The target was a stress-response A/B barrel domain-containing protein.

Target sequence: MTITHIVSFRYANSVSEAERNKYFDELLALKHTCLRDGKPYIRALVGGCANTSPEGAGKGFDHTFVVTFASADDVKHYLETDDVHMEFASRVKPLLADAFIYDFETVEA

Starting antibody Fv, with heavy and light chains each numbered sequentially: VH: EVQLVQSGAEVKKPGSSVKVSCKASGYTFTDYLMHWVRQAPGQGLEWIGEILPAIGPAKYNQKFKDRATLTVDKSTSTAYMELSSLRSEDTAVYYCARTESTSMTDGIGVWGQGTLVTVSS VL: DIQMTQSPSSVSASVGDRVTITCKASQSSIYWRAWYQQKPGKSPKLLIYKKGKLASGVPSRFSDSGSGTDFTLTISSLQPEDFATYFCQQIGLWTDTFGGGTKVEIK

Predicted complex (target, then binder):
Amino acid sequence: MTITHIVSFRYANSVSEAERNKYFDELLALKHTCLRDGKPYIRALVGGCANTSPEGAGKGFDHTFVVTFASADDVKHYLETDDVHMEFASRVKPLLADAFIYDFETVEA
Amino acid sequence: EVQLVQSGAEVKKPGSSVKVSCKASGYTFTDYLMHWVRQAPGQGLEWIGEILPAIGPAKYNQKFKDRATLTVDKSTSTAYMELSSLRSEDTAVYYCARTESTSMTDGIGVWGQGTLVTVSS
Amino acid sequence: DIQMTQSPSSVSASVGDRVTITCKASQSSIYWRAWYQQKPGKSPKLLIYKKGKLASGVPSRFSDSGSGTDFTLTISSLQPEDFATYFCQQIGLWTDTFGGGTKVEIK
């Protein structure tokens, strides 16, 4: 069952735009650098850095990413075992003022 | 030598506030995450929150977010934890503690000596 | 909020015994982990972090194993100076959580 993993970041005000963009690019690169048994396993990964939501509906989040996994097992690997992802997350964690994370089994119309 | 030296023990009445100080020395204060952790008598460790002095703002355990305030004074390399609306169950030893390295997830390698806060009527 | 279930809550053991302490996180999430030793009247001391890296001065009889939500501290041959309370820690993206502690007592 395909899993969609949504992540939105709001950075602390003191974090520069250049630094925010660096982490945006690094997160996109995880599609290729995150491995399971030596092979990439992230099915899709897209991101956006310009919130276009109307009426403040974007809630002040700076960056949003949508990550697609082929299975819940791959999500578990990503979150709990994948050293590349965990090392990346450790560098971003102290820079965030807020985060939104929402995972679901994908249902198509 | 890396050291965290905390302010002395305090006796407080319910409903009051306490502010514990933590003077850091022997390292670059702004580069390391500072945690605050408490331990009630005979109990385990309870995480209150953390602050990276170079970045702020602080992050809090949800249990404490309405009552705890973590601040730093970079000019004196001092961290502060203030807890308001004190109750008897807030009686505990309060620790400031710095991460082992500049990696924010390497565990808490340097601990202050602890500050006993006693809340009694 | 992630809960850490640490077991056992206490253990009585003899010098030379193998002691294992287990921690389990209540939810699947991104985790960094650490272990601490605390003796009465003292501040906690970091033992292990970074998936089994020993902190400076920690003897090799201490080890960490496990993955995901489950991990274990092992003392391969208990020494007199190892009688203490041990805590696991999960370091999350947003919050940190300690286990309830395991008191290791000499028999």

All structures were computed, and each effect reported here rests on a model's assessment of the interface rather than on a measurement.

Round 1 tested light G92Q in CDR-L3, where the glycine backbone hydrogen-bonded to target Lys93. The variant was predicted to bind about as well as the starting design, which remained the reference. Glutamine kept the bond, probably because a backbone contact asks little of the side chain. A salt bridge also appeared between heavy Glu50 and target Lys93, without evident benefit.

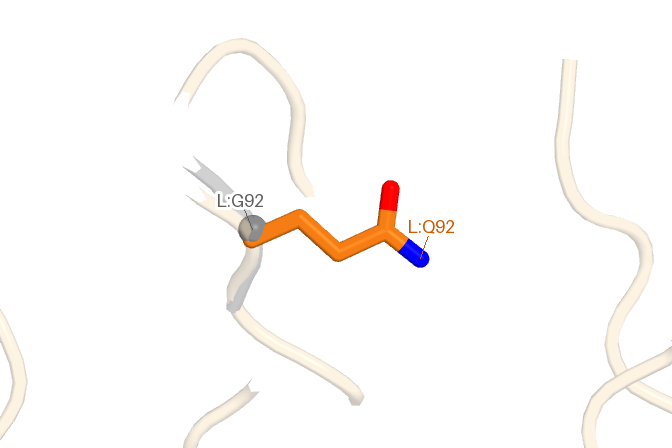
Light G92Q is shown with the old residue gray and the new one orange, while target residues, otherwise blue, are too distant to be drawn. Throughout, dashed lines are the polar contacts of just the one model drawn; the text goes by what most predictions agree on, which may be fewer bonds.

Round 2 introduced heavy P57N in CDR-H2, where proline only grazed target Ala12. For predicted binding, the mutation was beneficial, and the variant became the reference. Asparagine rested against target Ala12 and hydrogen-bonded to the backbone of target Pro94 and Leu96, while heavy Glu50 paired with target Lys93. A modestly sized residue free of proline's ring may have fitted more closely, though the hydrogen bonds were not necessarily the cause.

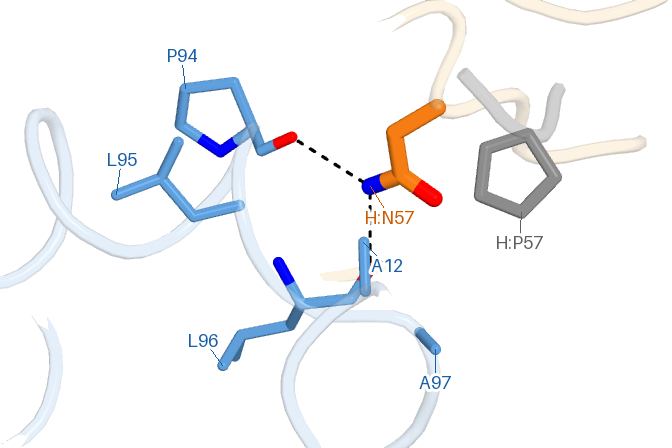
Heavy P57N is shown with target Ala12, Pro94, Leu95 and Leu96.

Round 3 made light W32E in CDR-L1, where tryptophan lay across Met86, Ala89 and Ser90 of a target helix. With glutamate in place, the binder was expected to bind worse, and the mutation was dropped. Of those three residues, glutamate reached only Met86. Nearby contacts rearranged, and the salt bridge from heavy Glu50 and the hydrogen bond from light Ser28 to target Glu80 were lost. A smaller, charged side chain was probably poor cover for this largely nonpolar patch.

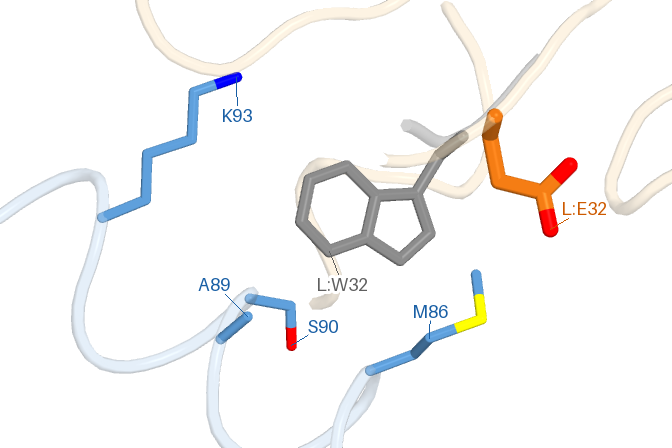
Light W32E is shown with target Met86, Ala89, Ser90 and Lys93.

Round 4 tested heavy M104A in CDR-H3, where methionine leaned on target Pro94. Put simply, the modelled binder held the target more tightly, and this variant became the reference. Alanine preserved the proline contact, while light Ile30 left target Leu79 and heavy Lys59 drew near the like-charged target Lys93. These shifts did not explain the gain, although shedding a long, flexible side chain may have helped the loop settle.

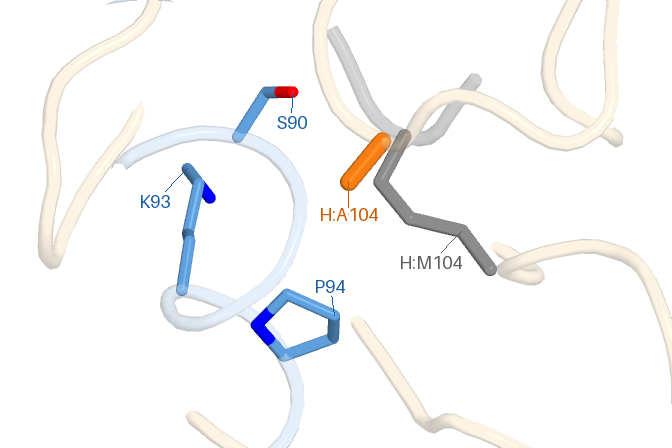
Heavy M104A is shown with target Ser90, Lys93 and Pro94.

Round 5 tried light W32Y, at a point when the tryptophan touched target Met86, Ala89, Ser90 and Lys93. As a variant of the reference, it was a weaker predicted binder and was set aside. Tyrosine retained only the contact with target Met86, as glutamate had. An aromatic ring alone therefore seemed insufficient, and the breadth of tryptophan's double ring was probably needed to span the helix turns.

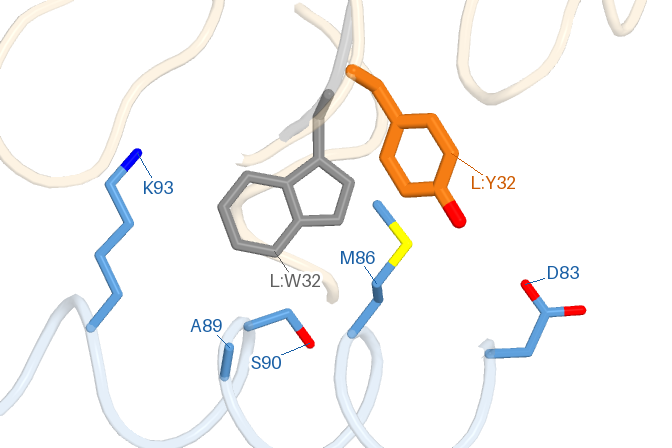
Light W32Y is shown with target Met86, Ala89, Ser90 and Lys93.

Round 6 introduced light W94L in CDR-L3, where tryptophan covered target Leu96, Ala97 and Asp98. Once leucine was in the sequence, computed affinity was higher, and the mutation joined the reference. Leucine sat against Asp98 and Ala99 of the target strand. New hydrogen bonds linked heavy Lys59 to the backbone of target Leu96, and the backbone of light framework Gly68 to target Glu80. The smaller hydrophobic side chain may have let the whole Fv seat more closely.

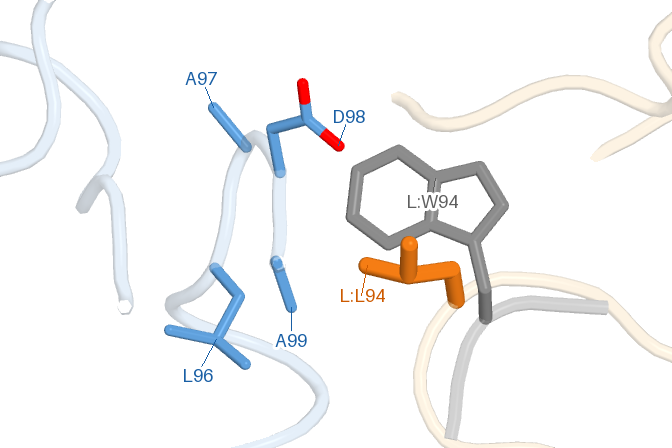
Light W94L is shown with target Leu96, Ala97, Asp98 and Ala99.

Round 7 made light L94D, replacing the leucine that lay against target Asp98 and Ala99. The variant was predicted to bind far less tightly than the reference, so leucine stayed. Aspartate lost that packing and placed a negative charge beside target Asp98. Heavy Lys59 and light Lys51 also gave up hydrogen bonds to the target backbone. Charge repulsion and lost nonpolar contact likely outweighed new packing of light Tyr31 against target Leu79 and Ile101.

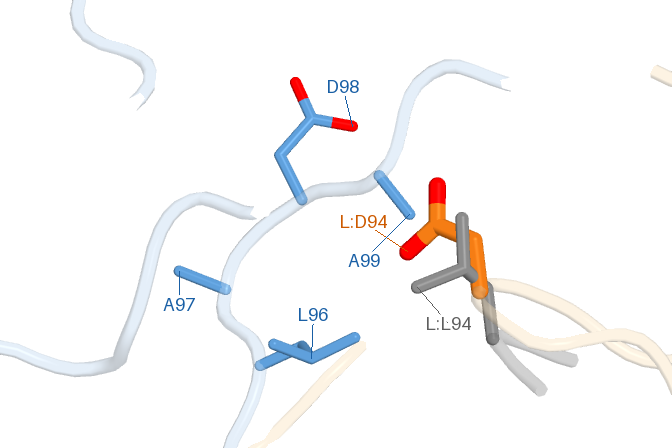
Light L94D is shown with target Leu96, Ala97, Asp98 and Ala99.

Round 8 tested light K51A in CDR-L2. The lysine formed a salt bridge with target Asp83, hydrogen-bonded to the backbone of target Glu80 and touched target Met86. For modelled binding, the mutation was detrimental, and it was not kept. Alanine made no lasting contact, and light Ile30 and Trp32 slipped off target Met86 and Ser90, respectively. Lysine's reach and positive charge probably anchored the loop to this acidic region.

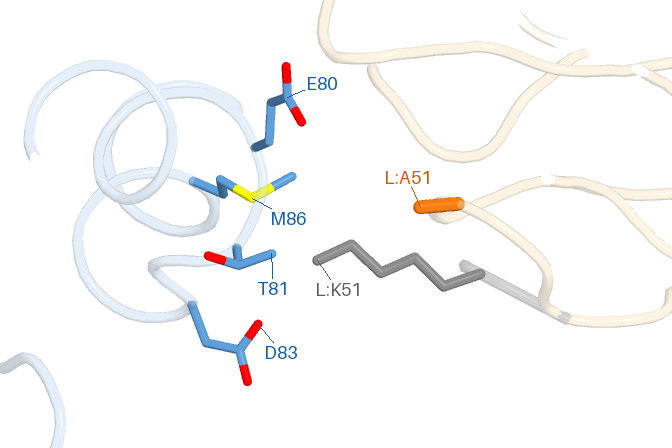
Light K51A is shown with target Glu80, Thr81, Asp83 and Met86.

Round 9 tried light I30V in CDR-L1, where isoleucine touched target Met86. With valine in place, the binder was expected to bind about the same, and the reference stood. The shorter side chain had no persistent contact with the target. That contact appeared dispensable, perhaps because light Trp32 and Lys51 also covered the methionine.

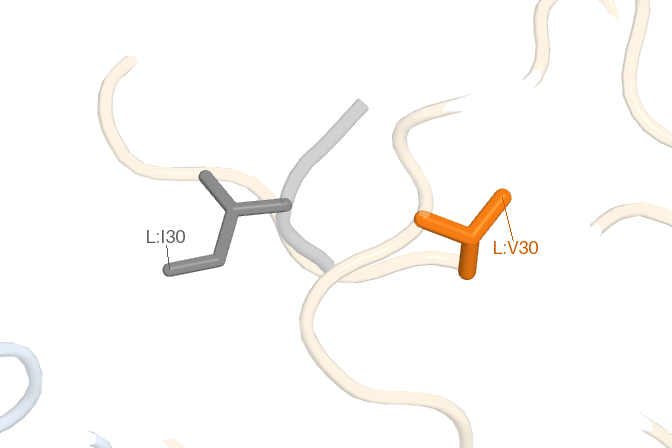
Light I30V is shown with the old binder overlaid on the new pose and no target residue near enough to draw.

Round 10 introduced heavy N57R, where asparagine met target Ala12 and bonded to the backbone of target Pro94 and Leu96. In short, the predicted hold on the target loosened, and asparagine was retained. Arginine touched target Ala12 and Pro94 and kept the bond to the proline, but lost the one to target Leu96. Its bulk or charge may have been unwelcome so near heavy Lys59 and target Lys93.

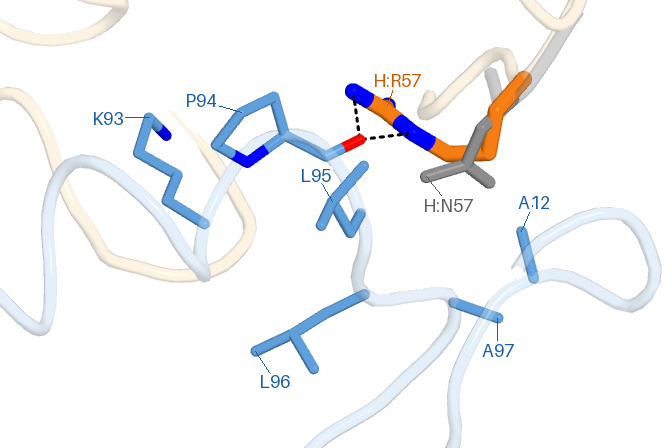
Heavy N57R is shown with target Ala12, Lys93, Pro94 and Leu96.

Round 11 made light L93Q in CDR-L3, where leucine nestled against target Lys93 and Leu96. Relative to the reference, this was a weaker binder in the prediction, and it went no further. Glutamine still touched target Leu96 and gained a hydrogen bond to the backbone of target Ala89, but no longer packed against target Lys93. The polar bond apparently did not repay the loss of hydrophobic contact.

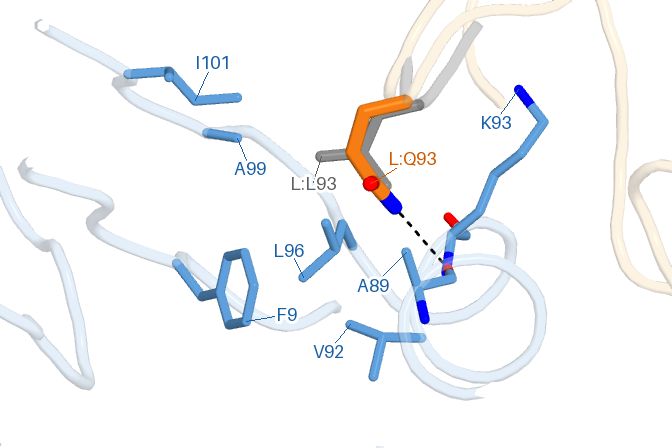
Light L93Q is shown with target Phe9, Ala89, Lys93 and Leu96.

Round 12 tested heavy K59D in CDR-H2. The lysine hydrogen-bonded to the backbone of target Lys93 and Leu96, despite lying near the former's positive charge. Once aspartate was in the sequence, expected affinity was lower, so the reference kept lysine. Aspartate only brushed the target and made neither bond. Too short and unable to donate to backbone carbonyls, it probably lost more than it gained by relieving repulsion.

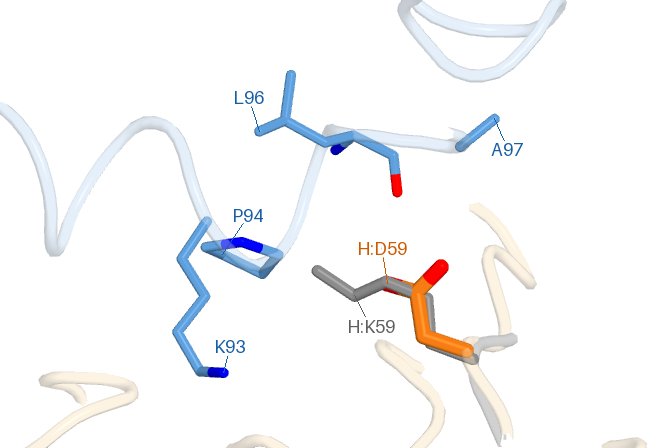
Heavy K59D is shown with target Lys93, Pro94, Leu96 and Ala97.

Round 13 tried heavy N57I, again replacing the asparagine that contacted target Ala12, Pro94 and Leu96. The variant was predicted to bind about as well as the reference, which was left unchanged. Isoleucine made no hydrogen bonds but packed against target Ala12 and Leu95. Light Ile91 reached target Lys93, and heavy Lys59 lost its bond to target Leu96. Packing seemingly could replace polar bonding here, suggesting that moderate size and fit mattered most.

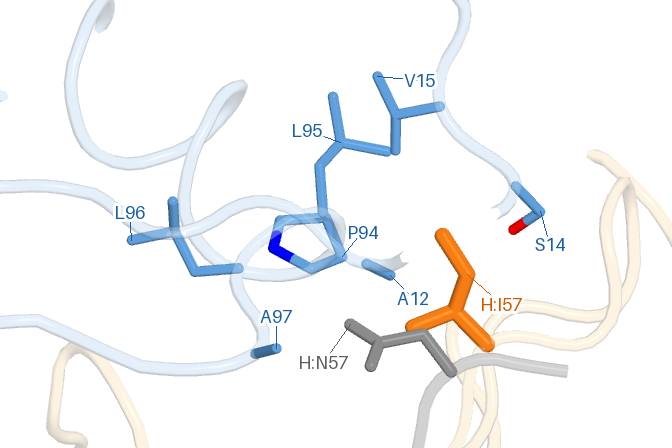
Heavy N57I is shown with target Ala12, Pro94, Leu95 and Leu96.

Round 14 introduced light S29L in CDR-L1, where serine scarcely reached target Leu79. For computed binding, the mutation was essentially neutral, and it was not adopted. Leucine's contact was equally marginal, so its added hydrophobic surface probably went unused.

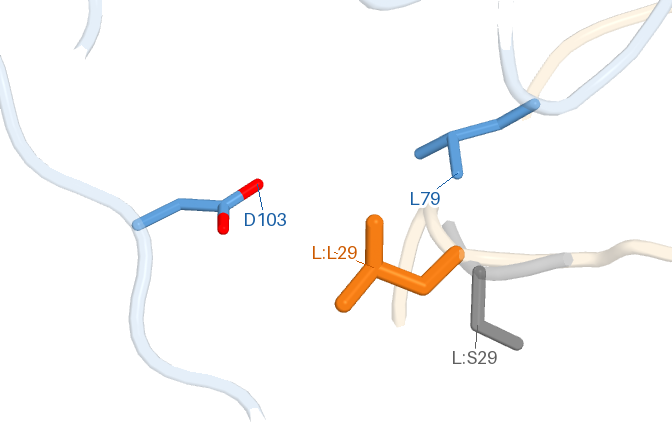
Light S29L is shown with target Leu79 and Asp103.

Round 15 made light S29M at the same serine on the fringe of target Leu79. With methionine in place, predicted binding was about the same, and the reference held. Methionine merely skimmed target Leu79 and Ile101, consistent with a tolerant position at the edge of the interface.

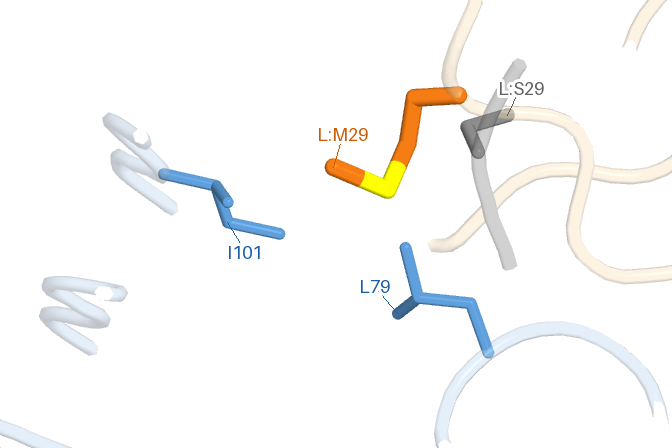
Light S29M is shown with target Leu79 and Ile101.

The best design overall carried heavy P57N/M104A and light W94L. It was predicted to bind far better than the start, with a confidently modelled interface.

Final sequence: VH: EVQLVQSGAEVKKPGSSVKVSCKASGYTFTDYLMHWVRQAPGQGLEWIGEILPAIGNAKYNQKFKDRATLTVDKSTSTAYMELSSLRSEDTAVYYCARTESTSATDGIGVWGQGTLVTVSS VL: DIQMTQSPSSVSASVGDRVTITCKASQSSIYWRAWYQQKPGKSPKLLIYKKGKLASGVPSRFSDSGSGTDFTLTISSLQPEDFATYFCQQIGLLTDTFGGGTKVEIK

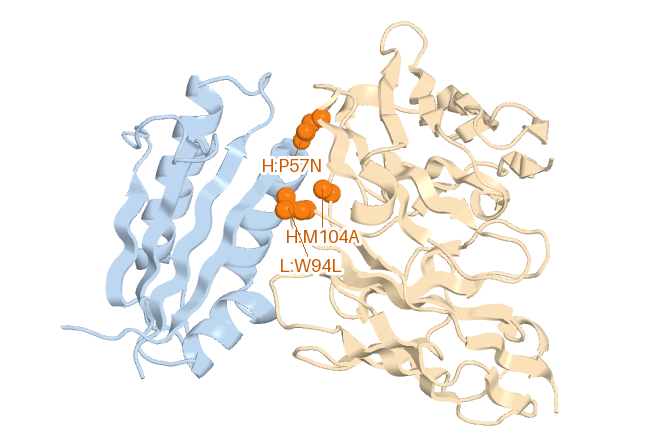
The final complex is shown with the target pale blue, the binder pale orange and the side chains that differ from the start as orange spheres.

The predictions favored a binder that covered the target's helical surface from Glu80 to Pro94 and continued onto its strand at Asp98 and Ala99. On the light chain, that meant broad tryptophan at 32, lysine at 51 facing target Asp83, and hydrophobic leucines at 93 and 94. On the heavy chain, it meant medium-sized asparagine or isoleucine at 57, lysine at 59 to reach the target backbone, and small alanine at 104. Target Lys93 sat at the centre, salt-bridged to heavy Glu50 and light Asp96, though neither acid was varied. Light 29 and 30 tolerated the mutations tried.

The predictions disfavored smaller side chains at light 32, a polar one at light 93, proline or arginine at heavy 57, and loss of either lysine. Above all, they disfavored a negative charge at light 94, beside target Asp98.